Minibinder design against a bacterial fructose phosphotransferase

The site posed a problem of mixed chemistry: nonpolar side chains on the target's helices and strands lay beside lysines, arginines and an aspartate. A binder had to cover the greasy surface without stranding the charges around it. The target was protein-N(pi)-phosphohistidine--D-fructose phosphotransferase, possibly a single domain of it. All structures and binding outcomes described here came from computation, not experiment.

Target sequence: MTKKLIAVCACPMGLAHTFMAAQALEEAAVEAGYEVKIETQGADGIQNRLTAQDIAEATLIIHSVAVTPEDNERFESRDVYEITLQDAIKMLRALSKKLKR

Starting binder, 78 residues: SRKRKEEIIRKVKEKIIEVAKELVEEGKMDEKDAEEAVDEIDFDEYVDEDDEDLEEPIEDLSDYLFVLAFQIELEKHA

A model of the two together, with the target as the first chain:
């Protein structure tokens, strides 16, 4: 059974930080073998909205948000992993450079 | 010179240990994982003796630790 990662990326200031965070999470999760669905909430409203089934089926739920996301009560019964937008963007930079230990 | 590179590595490692401690305090890594992560870094490959400031290697390695912390979280649900 394939693992499912869902996330909400939310930024009131604009689309770029939201999309960069979503890209970083998707790249890392796909590399780790997850199926991925990421909702964004930004200046263009809610995109790729997570359903109740998505939330129920998810192995891991991530919030990468600068504000409390809209309809946050959807996640009330689930544990969420929080990554700031800045930290997600830092991950994107590291993934882009293909850093190795 | 080799002494210069070793001094730069020492300074970078000290800062990276601080970043790792912050991750542990935030619950993003346990202490054992953070210690192993820092010990496994080949600082020699990230640092050049000609570097005039330490901001870039510190930023690159800090970003790496954030990726590693997230990858560890992803593996908990395997």
């Amino acid at each position: 059974m394939t693992k499912k990662l869902i996330a909400v990326c939310a930024c009131p200031m604009g689309l770029a930080h939201t999309f960069m965070a979503a890209q970083a999470l998707e790249e890392a999760a796909v590399e780790a073998g997850y199926e991925v669905k990421i909702e964004t909430q930004g200046a263009d409203g809610i995109q790729n909205r997570l359903t109740a089934q998505d939330i129920a089926e998810a192995t891991l739920i991530i919030h990468s948000v600068a504000v409390t996301p809209e309809d946050n009560e959807r996640f009330e019964s689930r544990d969420v992993y929080e990554i700031t937008l800045q930290d997600a963007i830092k991950m994107l930079r590291a993934l882009s450079k293909k850093l190795k230990r | 010179s080799r002494k210069r590179k070793e001094e730069i590595i020492r300074k970078v490692k000290e800062k990276i240990i601080e970043v790792a401690k912050e991750l542990v305090e935030e619950g993003k890594m346990d202490e054992k994982d953070a210690e192993e992560a820092v010990d496994e870094i080949d600082f020699d490959e990230y640092v050049d003796e000609d570097d005039e400031d330490l901001e870039e290697p510190i930023e690159d390695l800090s970003d790496y630790l954030f990726v590693l912390a997230f990858q560890i979280e992803l593996e908990k649900h395997a």

The binder met the target mainly through its third helix. Each variant was made from, and compared with, the parent sequence, meaning the best design up to that point. Edits always refer to binder residues.

The first variant was D63→L, in the third helix, where the aspartate lay against target K90 and formed a salt bridge with target R93. Computed binding went down, and no reliable pose emerged. Leucine cannot pair with arginine, which probably accounted for the loss.

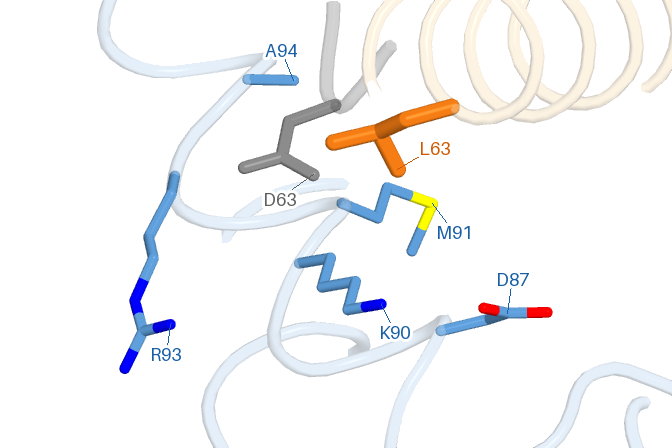
D63→L near target K90 and R93, with the old side chain in gray, the new one in orange and target residues in blue. The close-ups each come from a single predicted structure, whose polar contacts are dashed; the discussion ignores those that don't recur across predictions.

F66→M + A69→Y changed a ring resting on target D87 and an alanine that grazed target Y81. The predicted effect was negative. The model could not place this binder with confidence, and neither edit could be blamed individually.

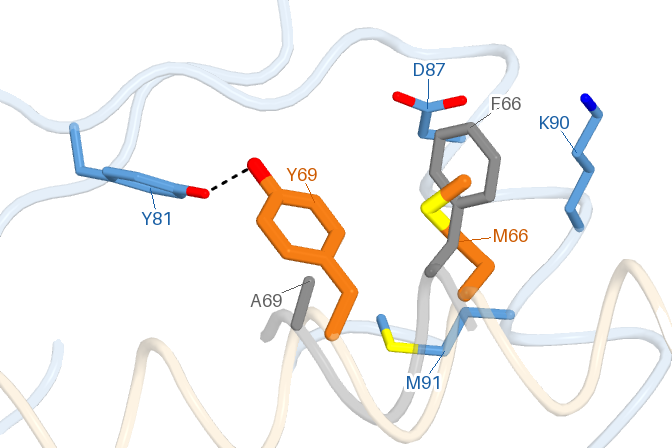
F66→M + A69→Y with target Y81, D87, K90 and M91.

F66→Y added a hydroxyl to that same ring beside target D87. By the model, this variant was much more likely to bind, and it became the parent sequence. The tyrosine touched both target D87 and K90, suggesting that a ring with a polar tip suited this charged spot. Binder D63 gained contact with target R93 and A94, and binder V67 with target L95, while binder F70 left target Y81.

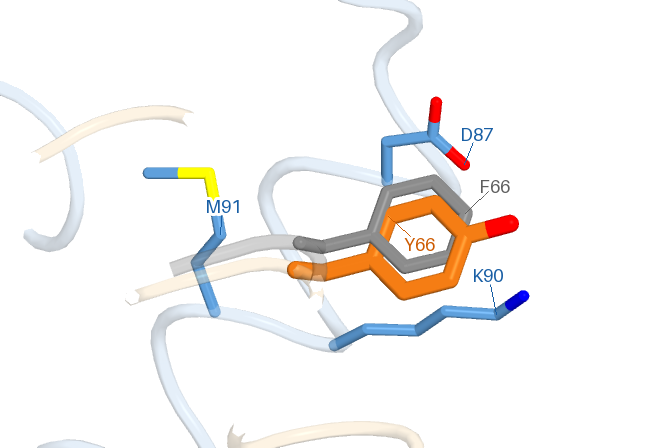
F66→Y with target D87, K90 and M91.

E59→D shortened a third-helix glutamate that leaned on target R93 and made a salt bridge with it. Computed binding fell sharply, leaving no dependable pose. With the charge unchanged, shorter reach or aspartate's poorer fit to a helix may have been responsible.

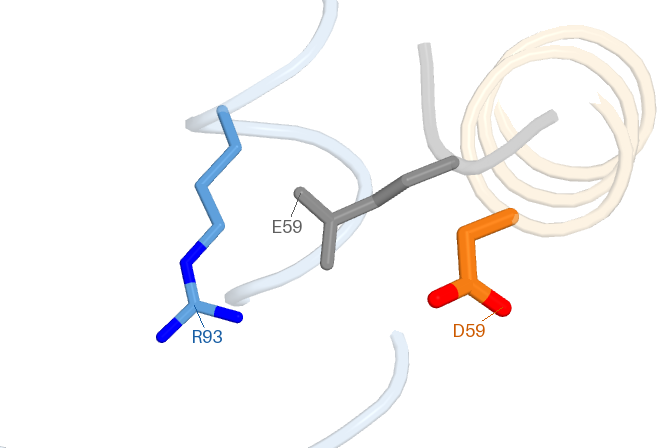
E59→D beside target R93.

D42→Y + F70→I combined an edit at a loop aspartate that only brushed target R101 with one at a ring nestled among target L25, A28, I62, I83 and M91. The predicted effect was strongly negative, and the binder's placement was uncertain. Losing the ring seemed the likelier cause, though this pair alone could not show it.

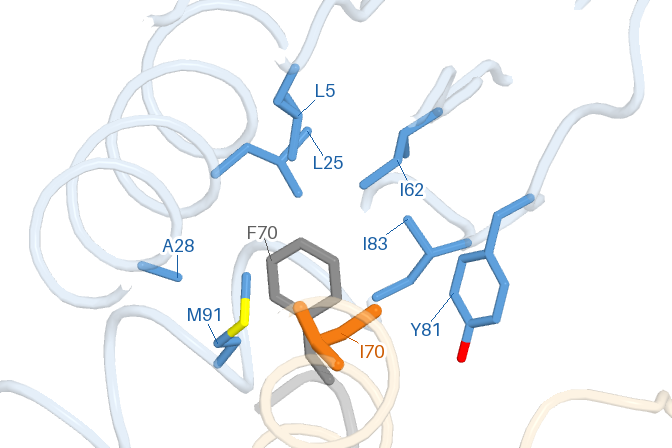
The F70→I edit of the pair, with target L25, A28, I62, I83 and M91.

F70→P put proline in place of that ring in the nonpolar pocket. The model rated the variant far less likely to bind and gave no trustworthy pose. Proline presumably left the pocket underfilled and may also have kinked the helix.

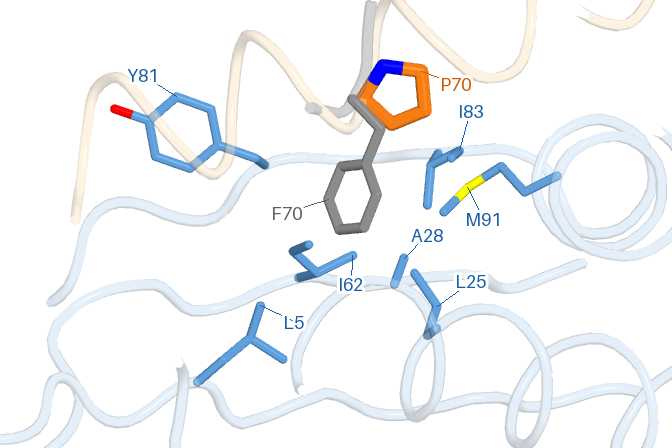
F70→P among target L25, A28, I62, I83 and M91.

Y46→N replaced a loop tyrosine that hydrogen-bonded to the backbone of target K100. Computed binding dropped steeply. Asparagine kept the bond, but binder Y64 lost its contact with target K100. The ring may have supported neighboring side chains, although the contacts explained little of so large a drop.

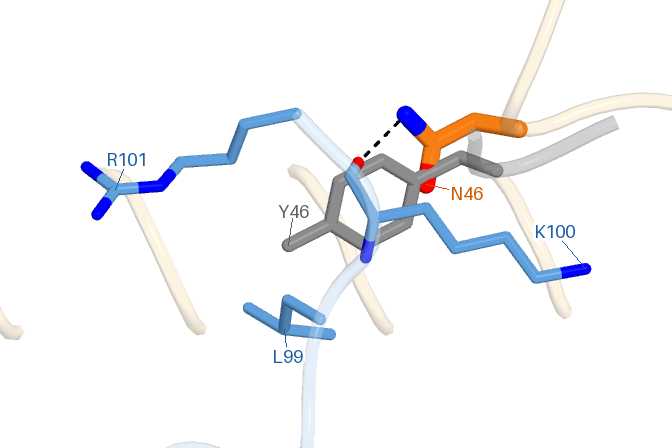
Y46→N with target L99, K100 and R101.

F70→I was then tried alone, at the ring enclosed by target L25, A28, I62, I83 and M91. The predicted effect was strongly negative, again without a reliable pose. This edit was therefore harmful without D42→Y. Being nonpolar was apparently not enough in a pocket that suited a large, flat side chain.

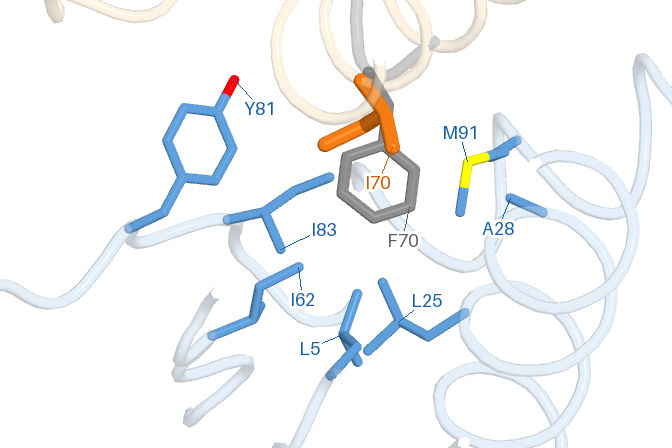
F70→I with target L25, A28, I62, I83 and M91.

L68→I altered a third-helix residue with no consistent target contact. Computed binding went up, and the edit was carried forward. Isoleucine made no consistent contact either, so the effect was probably indirect. Binder Y66 gained a hydrogen bond to target K90, and binder L74 reached target A29. Binder D60 shifted from target L99 to K97, and binder E26 moved away from the like charge of target D87, though binder E59 lost its salt bridge to target R93.

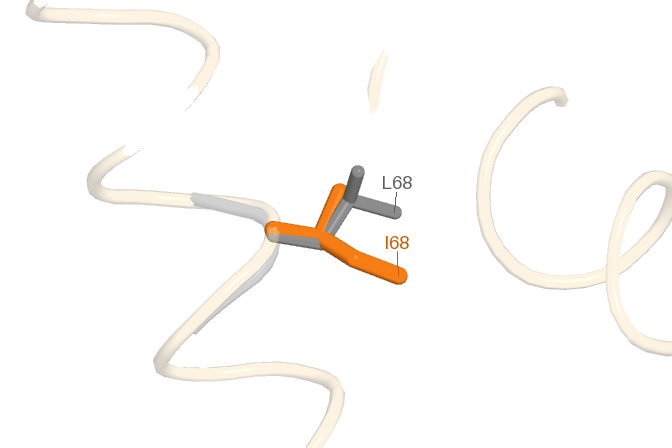
L68→I, with no target residue near enough to be drawn.

V67→Y + A78→Y enlarged a valine seated on target M91 and L95, and the terminal alanine, which skimmed target K3 and Y34. The variant was much less likely to bind, by the model. Binder Y67 added target A94 and a hydrogen bond to target E31, while binder Y78 hydrogen-bonded to target K3. However, the links from binder Y66 to target K90 and binder L74 to target A29 weakened or vanished, and binder E26 again approached target D87. The added bulk may have displaced the helix.

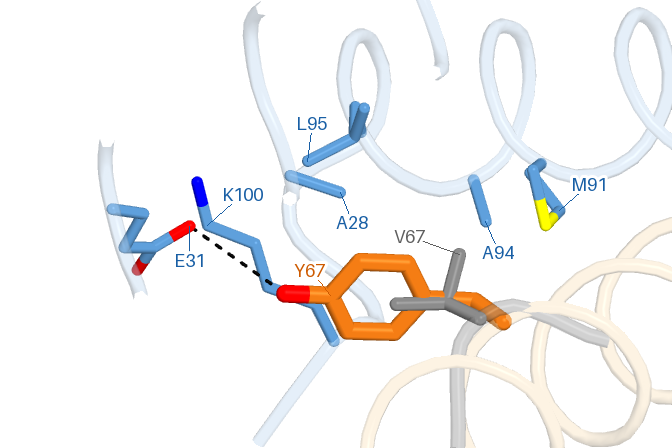
The V67→Y edit of the pair, with target E31, M91, A94 and L95.

Y66→F removed the hydroxyl from the ring that lay on target D87 and K90 and hydrogen-bonded to the lysine. The predicted effect was negative. Phenylalanine kept the packing but not the bond. This again pointed to the polar tip, although tyrosine had earlier been favored even without that particular bond.

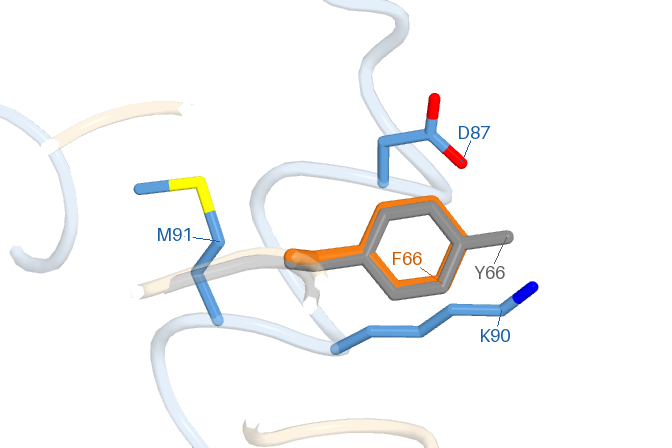
Y66→F with target D87, K90 and M91.

E26→K + V67→L reversed a first-helix charge that had no lasting target contact and lengthened the valine on target M91 and L95. Computed binding rose, making this the parent sequence. Binder K26 formed a salt bridge with target D87, and binder L67 extended to target A94. Binder K28 exchanged its own bridge to target D87 for a hydrogen bond to the backbone of target E82, and binder Y66 lost its hydrogen bond to target K90. Better charge matching, fuller packing or both could have contributed.

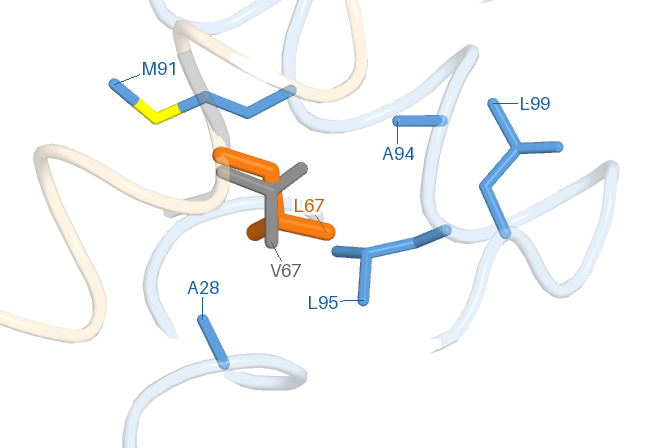
The V67→L edit of the pair, with target M91, A94 and L95.

D60→Y + L67→I replaced the third-helix salt-bridge partner of target K97 and the leucine covering target M91, A94 and L95. The model found binding far less likely and settled on no clear pose. The missing charge or isoleucine's different branching might each have mattered.

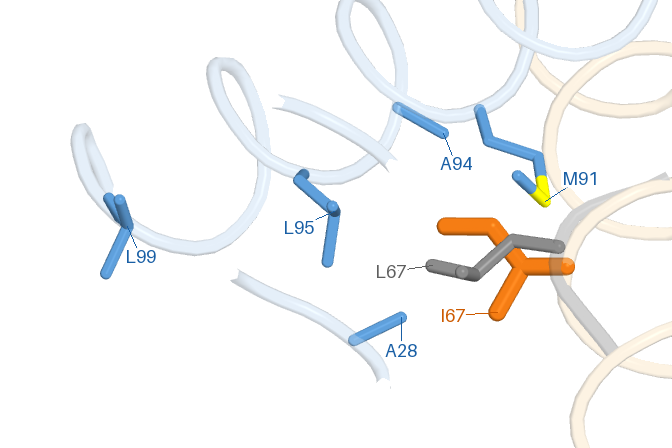
The L67→I edit of the pair, with target M91, A94 and L95.

L67→F + L74→A enlarged the leucine on target M91, A94 and L95 and trimmed another that spanned target A28, A29, A32 and Y34. Computed binding went down by a wide margin. Binder F67 touched target A28 and L95 but not M91 or A94. Binder A74 retained only target Y34, including the backbone hydrogen bond, and binder F70 shifted from target L25 toward L5. The nonpolar face seemed to fit less well, despite a new salt bridge from binder D63 to target K90.

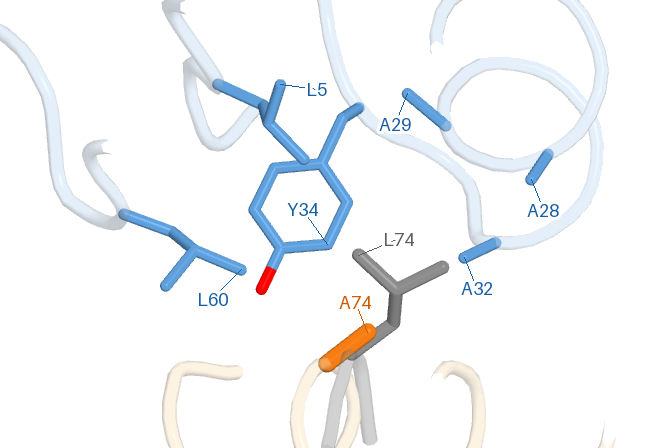
The L74→A edit of the pair, with target A28, A29, A32 and Y34.

Q71→Y + H77→A changed a third-helix glutamine lying against target R101 and a loop histidine on target T59 and L60. Computed binding stayed about level, and the parent sequence was retained. Binder Y71 added target A28, binder A77 kept only target L60, and binder A78 met target K3. Either both positions were tolerant or their effects canceled.

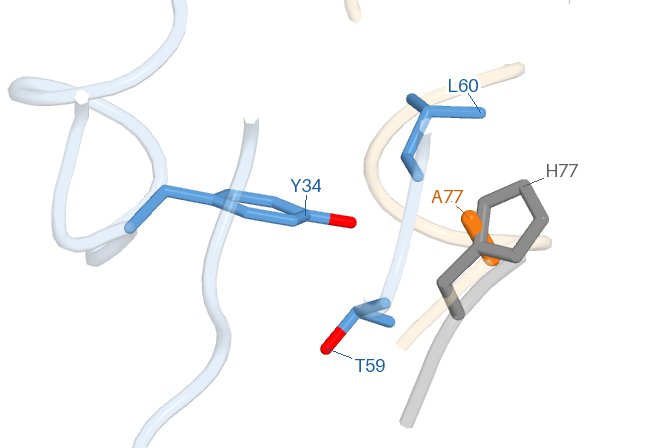
The H77→A edit of the pair, with target Y34, T59 and L60.

Y66→D + Q71→E placed acids where the tyrosine had covered target D87 and K90 and the glutamine had touched target R101. The predicted effect was large and negative. Binder D66 and E71 formed salt bridges with target K90 and K98, respectively. Yet binder D66 also sat near the negative target D87, which lost its bridge to binder K26. Repulsion and loss of the ring plausibly outweighed the new pairs.

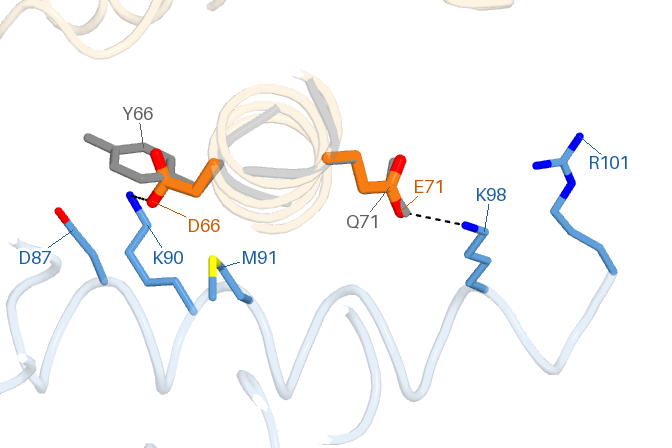
Y66→D + Q71→E with target D87, K90, K98 and R101.

L74→F substituted a ring for the leucine that lay across target A28, A29 and A32 and contacted target Y34, partly through a backbone hydrogen bond. Binding became much less likely, by the model, with no convincing pose. The ring was perhaps too bulky for this alanine-lined patch.

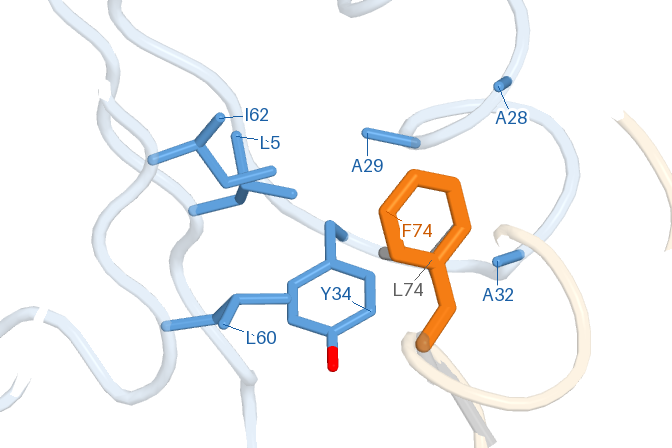
L74→F with target A28, A29, A32 and Y34.

L67→N + E73→D made the residue on target M91, A94 and L95 polar and shortened a third-helix glutamate resting on target Y81. Computed binding fell heavily, and the pose was unresolved. An amide would be poorly matched to that nonpolar patch, but the aspartate's share remained unknown.

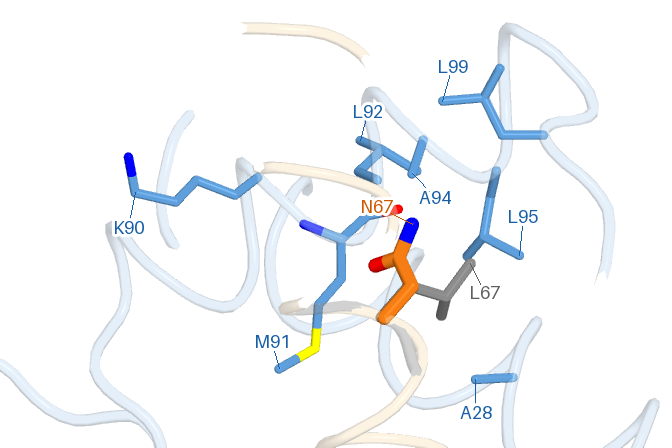
The L67→N edit of the pair, overlaid on the parent sequence's pose, with target M91, A94 and L95.

D63→W + H77→T replaced the histidine on target T59 and L60 and the aspartate that touched target K90, R93 and A94 and paired with the arginine. The predicted effect was strongly negative, with no secure placement. Losing the acid was a plausible cause, in line with D63→L, though the threonine was not tested alone.

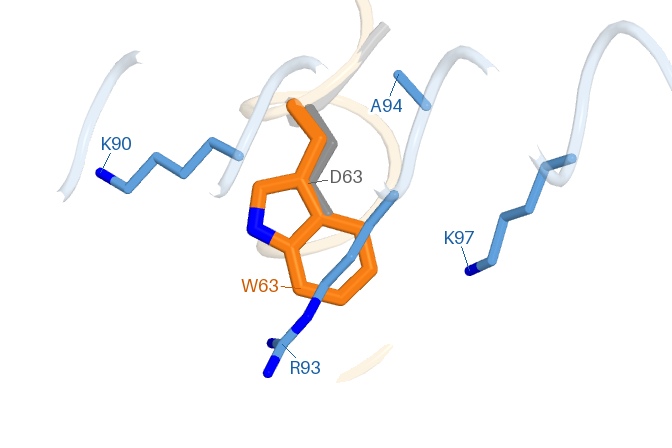
The D63→W edit of the pair, with target K90, R93, A94 and K97.

The best design carried E26→K + F66→Y + V67→L + L68→I. It was predicted to be much more likely to bind than the start, with a confidently modelled interface. In that structure, binder E59 again paired with target R93, and binder I68 touched target R101.

Final sequence: SRKRKEEIIRKVKEKIIEVAKELVEKGKMDEKDAEEAVDEIDFDEYVDEDDEDLEEPIEDLSDYLYLIAFQIELEKHA

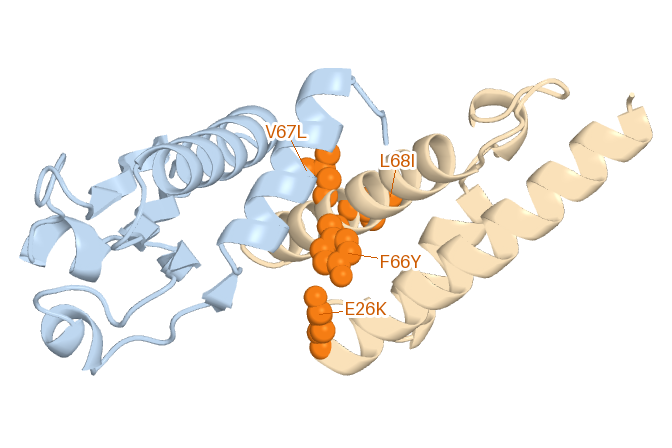
The final complex, with the target in pale blue, the binder in pale orange and side chains that differ from the start as orange spheres.

The predictions favored a closely fitted nonpolar face on the binder's third helix: phenylalanine at 70 for the pocket of target L25, A28, I62, I83 and M91, and leucine at 74 across target A28, A29, A32 and Y34. Leucine at 67, on target M91, A94 and L95, and lysine at 26, facing target D87, were favored as a pair. Around this face, the model preferred binder E59 and D63 opposite target R93, tyrosine at 66 over target D87 and K90, tyrosine at 46 near the target's tail, and isoleucine at 68. Binder D60 paired with target K97, although it was never edited alone.

The predictions argued against isoleucine or proline at binder position 70, phenylalanine at 74, a shorter acid at 59 and loss of the acid at 63. With less certainty, they disfavored aromatic or polar residues at 67 and acids near target D87. Extra hydrogen bonds and salt bridges did not rescue computed binding when existing packing or charge pairs were disturbed.